The target is a bacterial (4Fe-4S)-binding protein, or possibly one domain of it. Its site is largely helical, with acidic side chains on one stretch, a mixture of charged, polar and aromatic ones on another, and a partly hydrophobic loop.

Target sequence: MIASIGGASALLIVTEPTVSGLHDMKRVAELAAHFKVPAMVCVNKYDLNPGQTDAIEELAKKQKMVVLGRIPFDPIFTESMIQGKTIFEYNQDSETSKTVKEIWYNLLSTIQ

The starting binder was an antibody Fv: VH: EVQLVESGGGLVQPGGSLRLSCAASGFTFSNYRMHWVRQAPGKGLEWVAYIQVKVGLDYYADSVKGRFTISADTSKNTAYLQMNSLRAEDTAVYYCARESDTPNRIIAGLGYWGQGTLVTVSS VL: DIQMTQSPSSLSASVGDRVTITCRASQSISDELAWYQQKPGKAPKLLIYSASSLQSGVPSRFSGSRSGTDFTLTISSLQPEDFATYYCQQYRNTPFTFGQGTKVEIK

Every structure and outcome here came from computer prediction, with nothing measured in an assay. Heavy- and light-chain residues carry the prefixes H: and L:, target residues have none, and numbering runs sequentially along each chain. Each step was compared with the parent sequence, meaning the best design up to that point.

The first step paired H:p.Leu57Gly with L:p.Ser30Lys. In CDR-H2, H:Leu57 had rested against Lys98, while L:Ser30 in CDR-L1 had touched Asp54 and hydrogen-bonded to Glu58. The predicted outcome was a large loss. No reliable pose emerged, but stripping one side chain and lengthening a closely fitted serine could each have done harm.

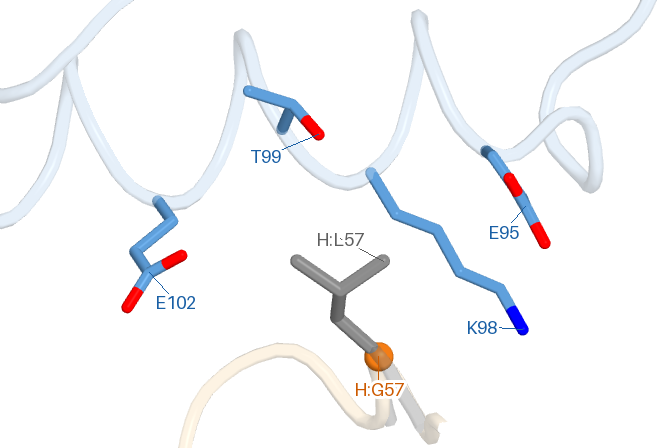
H:p.Leu57Gly, overlaid on the parent's pose near Lys98 and Glu102, with the old side chain gray, the new one orange and target residues blue. Only one of the repeated predictions is pictured each time, with dashes for its possible hydrogen bonds; the text goes by what most predictions agree on, which may be fewer bonds.

Next came H:p.Gly56Lys and L:p.Ser28Asp. The glycine had no lasting target contact, and the serine hydrogen-bonded to Asp54. Following these swaps, predicted binding was badly impaired. The complex could not be modelled confidently. Aspartate might have repelled Asp54, or CDR-H2 might have needed glycine's flexibility.

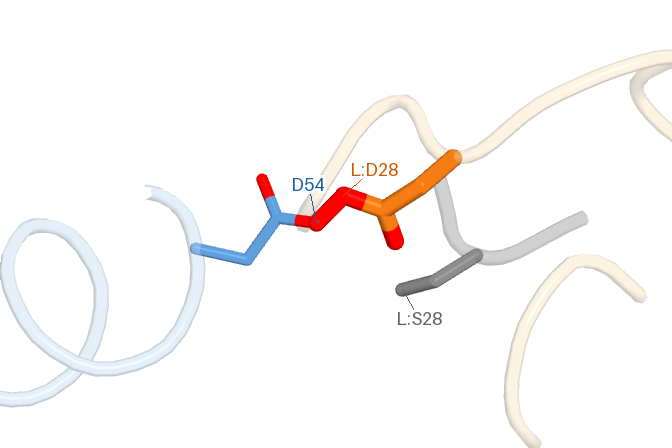
L:p.Ser28Asp beside Asp54.

H:p.Leu57Ser and H:p.Arg105Phe replaced the leucine on Lys98 and a CDR-H3 arginine that only grazed Val67. The variant was predicted to perform better than the parent sequence, and both swaps were kept. Serine still met Lys98, and phenylalanine lay against Asn106 and Ser109. Elsewhere, H:Gln52 reached Tyr105, H:Tyr59 hydrogen-bonded to Thr99, and H:Lys65 formed a salt bridge with Glu95. The ring may have covered the helix while the smaller serine let CDR-H2 settle, though neither swap was tested alone.

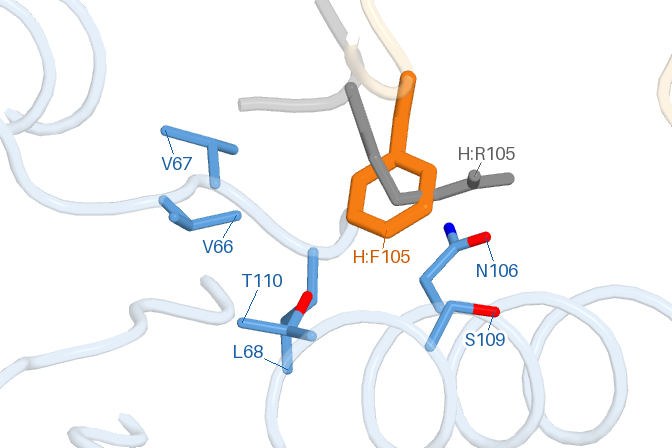
H:p.Arg105Phe among Val66, Leu68, Asn106 and Ser109.

H:p.Lys54Arg and H:p.Phe105Lys then altered a lysine resting on Tyr105 and the ring on Asn106 and Ser109. Predicted affinity came out flat, so the parent sequence stayed. Arginine added a hydrogen bond to Tyr105, and the new lysine lay along Leu68 and Asn106, its hydrocarbon stem perhaps standing in for the ring.

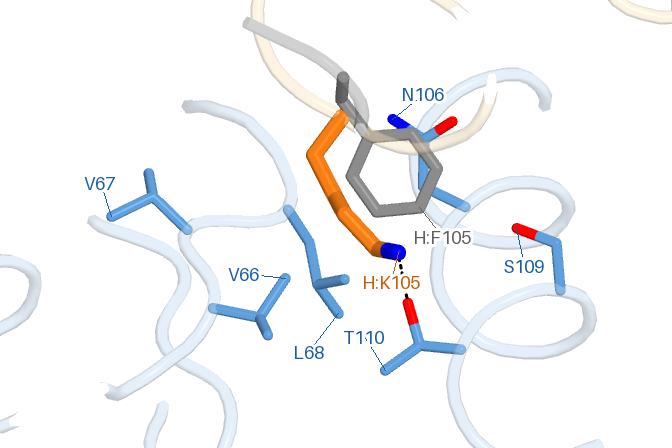
H:p.Phe105Lys near Leu68 and Asn106.

H:p.Phe105Tyr revisited that ring, together with L:p.Arg92Tyr in CDR-L3. The arginine had formed salt bridges with Asp54 and Glu57 and a backbone hydrogen bond to Arg70, despite lying against that like charge. Modelled binding was essentially unaffected. H:Tyr105 touched Ser109 and Thr110, while L:Tyr92 packed against Tyr46 and Arg70 and kept the backbone bond. Added packing and reduced repulsion may have offset losing both salt bridges and L:Ser30's contacts.

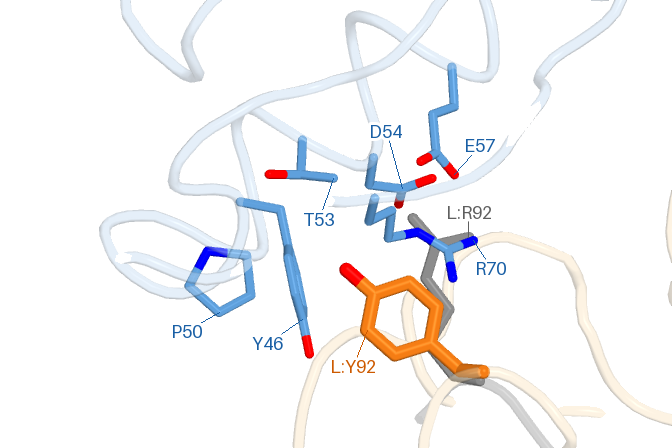
L:p.Arg92Tyr with Tyr46, Asp54, Glu57 and Arg70.

H:p.Tyr50His and L:p.Ser30Arg changed two hydrogen-bonding residues: the tyrosine had bonded to Glu102, the serine to Asp54 and Glu58. Relative to the parent sequence, the computed result was a heavy loss. There was no trustworthy pose to inspect. Both long, basic replacements for L:Ser30 had now appeared in losing pairs, hinting that fit mattered more there than complementary charge.

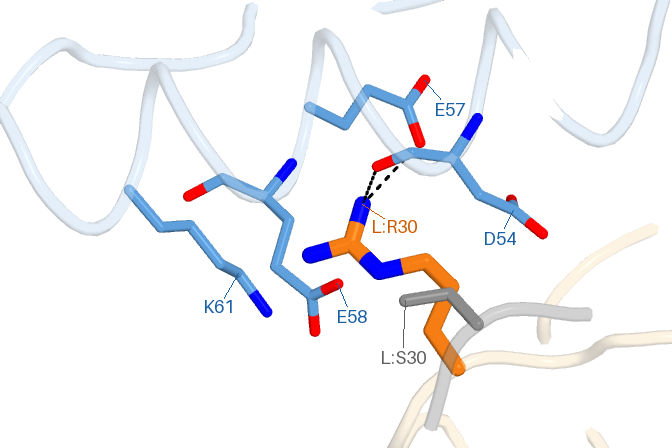
L:p.Ser30Arg near Asp54 and Glu58.

H:p.Lys54Arg returned alongside L:p.Asp31Tyr, replacing the lysine on Tyr105 and an aspartate that just brushed Glu58. Predicted binding fell sharply, and no dependable pose was found. Since the arginine had been tolerated earlier, the trouble may have been the tyrosine in this setting or the combination itself.

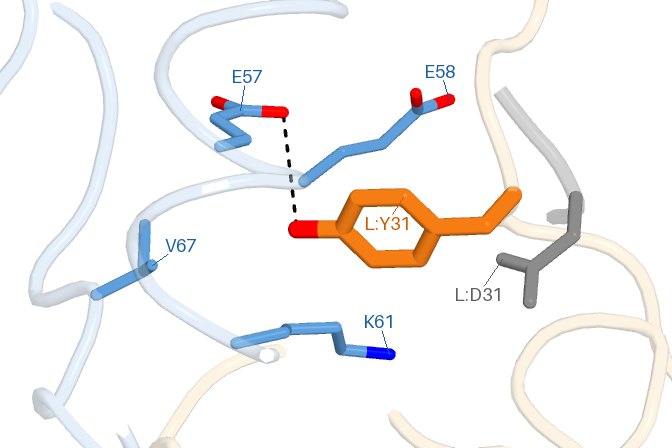
L:p.Asp31Tyr near Glu58 and Lys61.

H:p.Tyr50Phe and H:p.Tyr59Trp both fell in CDR-H2. The first tyrosine had hydrogen-bonded to Glu102, and the second had leaned on Lys98 and bonded to Thr99. This variant was predicted to perform on par with the parent sequence. Phenylalanine hardly reached Glu102, but tryptophan hydrogen-bonded to it and spread across Glu95, Lys98 and Thr99, possibly compensating. H:Gln52 lost touch with Tyr105.

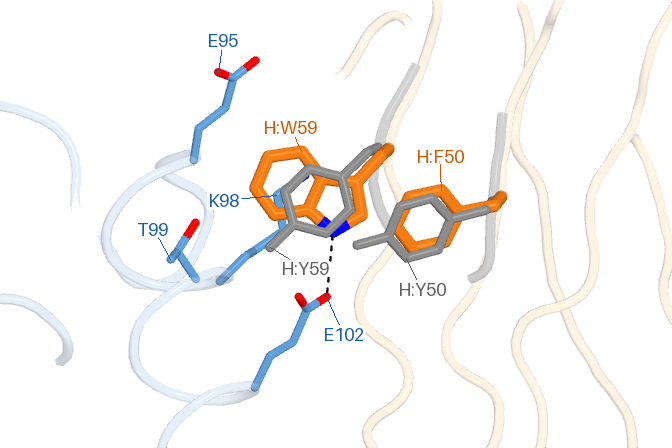
H:p.Tyr59Trp and H:p.Tyr50Phe beside Glu95, Lys98, Thr99 and Glu102.

L:p.Gln27Ser and L:p.Asp31Asn changed residues with only glancing contacts, to Pro50 and Glu58 respectively. Computed affinity held level. Serine made no lasting contact and asparagine only skimmed Glu58 and Lys61, so probably little was given up or gained.

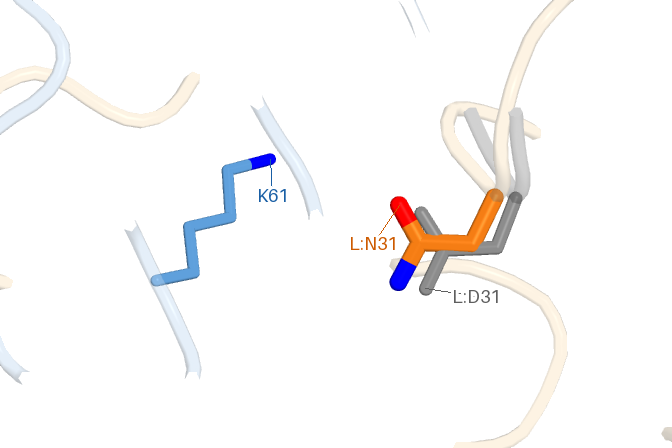
L:p.Asp31Asn next to Lys61.

H:p.Tyr59Phe and L:p.Gln27Asn took on the tyrosine that met Lys98 and Thr99, and the glutamine grazing Pro50. Predicted binding improved, and the pair was carried forward. Phenylalanine gave up the Thr99 hydrogen bonds and lay against Glu95 and Lys98, while asparagine had no steady partner. H:Phe105 also reached Leu68. A ring against the hydrocarbon stems of charged residues may have mattered more than the hydroxyl, but the contacts only partly explained the gain.

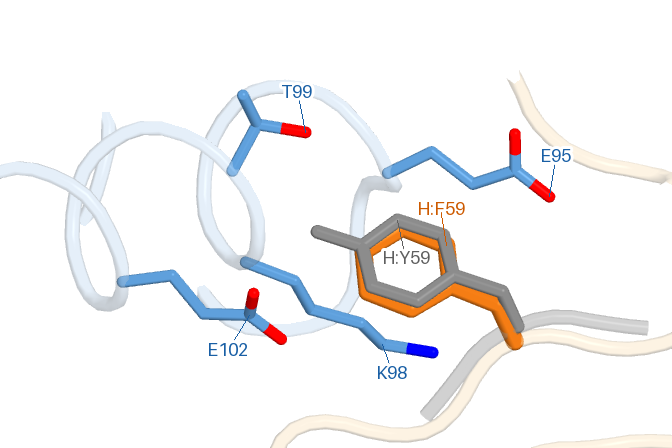
H:p.Tyr59Phe with Glu95, Lys98 and Thr99.

H:p.Asp58Tyr and H:p.Ile106Met followed. The aspartate had held Lys98 through a salt bridge and a backbone hydrogen bond, whereas the CDR-H3 isoleucine had no regular contact. The modelled outcome was a large loss. Tyrosine kept the backbone bond and packed on Lys98, but the salt bridge was gone. Methionine reached Val67 and Gly69, and H:Phe105 left Leu68. Either the missing charge or a disturbed CDR-H3 could have been responsible.

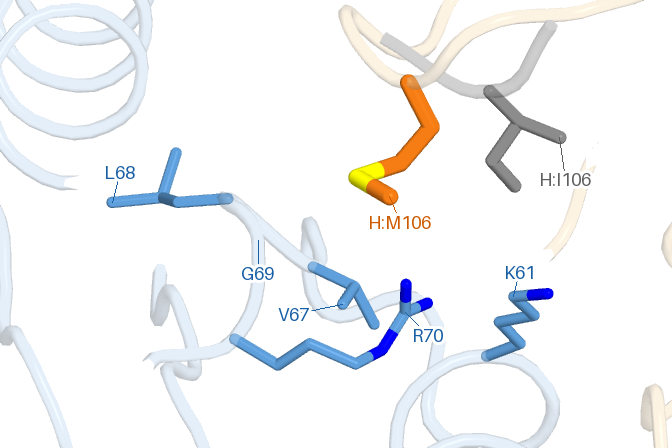
H:p.Ile106Met near Val67, Leu68 and Gly69.

H:p.Asp58Leu and L:p.Glu32Arg replaced that same aspartate and a glutamate that bridged to Lys61 and Arg70 while sitting near Glu57. After these swaps, predicted binding was severely weakened, with no convincing pose. Both removed acids that had paired with basic target residues, and the arginine probably added repulsion.

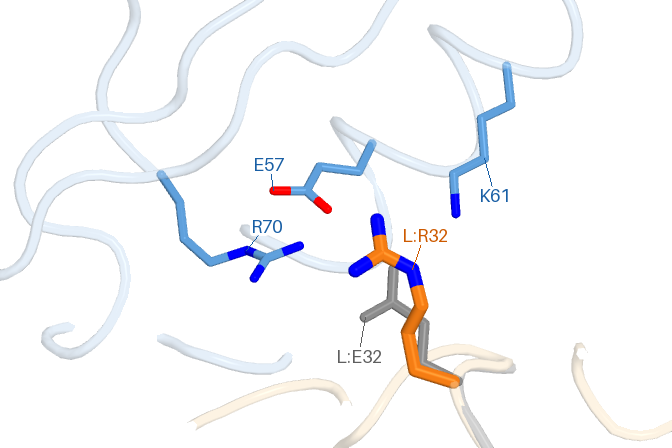
L:p.Glu32Arg, overlaid on the parent's pose near Glu57, Lys61 and Arg70.

L:p.Arg92Asp and L:p.Asn93Ile changed neighbors in CDR-L3. The arginine had bridged to Asp54 and Glu57, and the asparagine had hydrogen-bonded to Tyr46 and Arg70. The variant was predicted to perform far worse than the parent sequence. Its pose was uncertain, but aspartate would likely have faced two acids, and isoleucine's side chain cannot form hydrogen bonds.

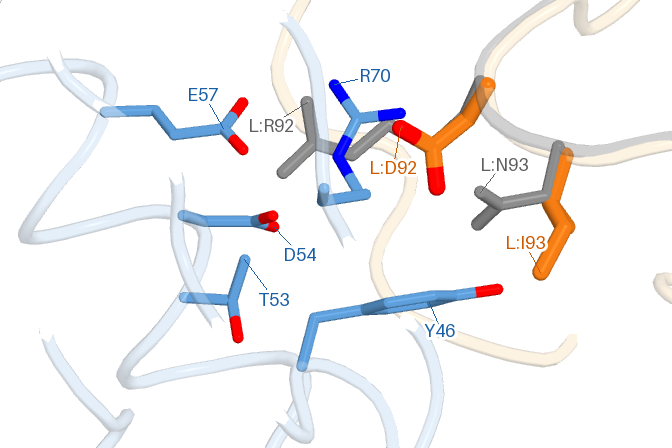
L:p.Arg92Asp and L:p.Asn93Ile, overlaid on the parent's pose near Tyr46, Asp54, Glu57 and Arg70.

H:p.Ile106Asn was paired with L:p.Asp31Tyr. The isoleucine had no steady contact, and in this parent the aspartate formed a salt bridge with Lys61. Predicted affinity went up, and both swaps were adopted. Asparagine just reached Lys61, and tyrosine packed against Glu58. L:Asn27 met Pro50 and L:Ile29 gained a backbone hydrogen bond to Asp54, although L:Glu32 lost its bridge to Arg70. CDR-L1 may have seated more closely. The same tyrosine had appeared in a large predicted loss, so its effect seemed to depend on the surrounding sequence.

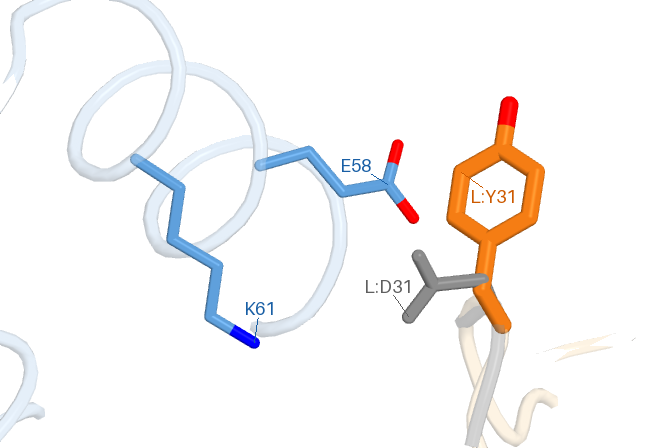
L:p.Asp31Tyr beside Glu58 and Lys61.

H:p.Lys54Pro and H:p.Ile107Gly replaced the lysine on Tyr105 and a CDR-H3 isoleucine without lasting contacts. Modelled binding suffered greatly. The antibody took a different pose, with neither new residue steadily touching the target. Proline restricts a backbone and glycine loosens it, so either loop may have changed shape.

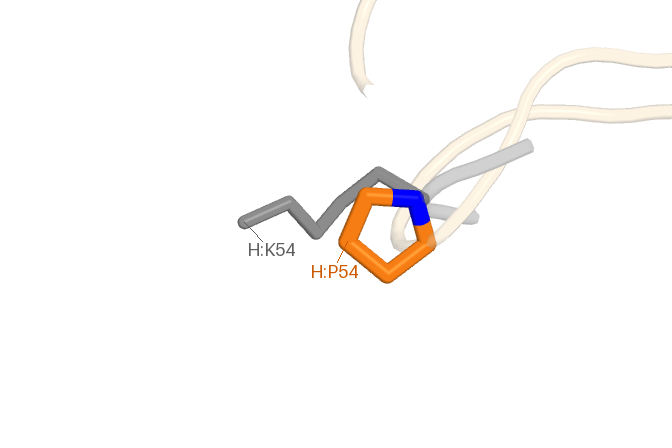
H:p.Lys54Pro, with the earlier binder overlaid on the new pose and no target residue close enough to show.

The best design overall carried H:p.Leu57Ser, H:p.Tyr59Phe, H:p.Arg105Phe, H:p.Ile106Asn, L:p.Gln27Asn and L:p.Asp31Tyr. It had a confidently modelled interface and was predicted to bind far better than the starting antibody.

Its sequence: VH: EVQLVESGGGLVQPGGSLRLSCAASGFTFSNYRMHWVRQAPGKGLEWVAYIQVKVGSDFYADSVKGRFTISADTSKNTAYLQMNSLRAEDTAVYYCARESDTPNFNIAGLGYWGQGTLVTVSS VL: DIQMTQSPSSLSASVGDRVTITCRASNSISYELAWYQQKPGKAPKLLIYSASSLQSGVPSRFSGSRSGTDFTLTISSLQPEDFATYYCQQYRNTPFTFGQGTKVEIK

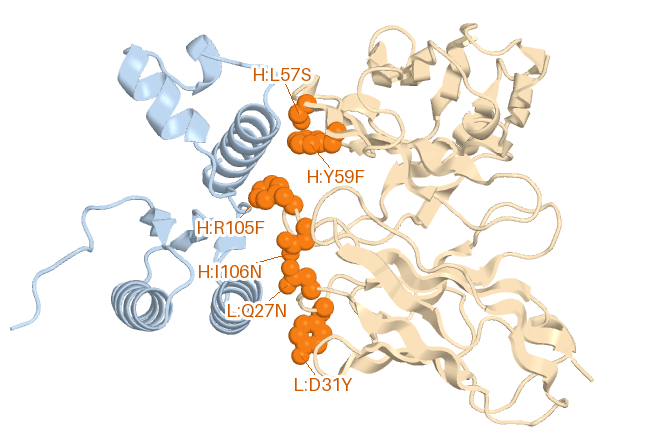
The whole final complex, with the target pale blue, the binder pale orange and side chains that differ from the start as orange spheres.

For this target, the predictions favored a binder spanning both helical stretches and the loop. Around Glu95, Lys98 and Glu102, that meant a small residue at H:57, an acid at H:58, a ring at H:59 and a hydrogen-bond donor for Glu102, with H:Lys54 and H:Val55 against Tyr105. Phenylalanine at H:105 covered Val66, Leu68, Asn106, Ser109 and Thr110, though tyrosine and lysine were tolerated in their pairs.

Around Asp54, Glu57 and Glu58, the models favored serines at L:28 and L:30 and arginine, or possibly tyrosine, at L:92. They also retained L:Arg66 for Glu58, L:Glu32 for Lys61, and L:Asn93 for Tyr46 and Arg70. Because swaps came in pairs, the cautions are inferences, but the predictions argued against acids facing Asp54, long basic side chains at L:30, removing the acids at H:58 or L:32, and adding or removing glycine or introducing proline in the heavy-chain loops.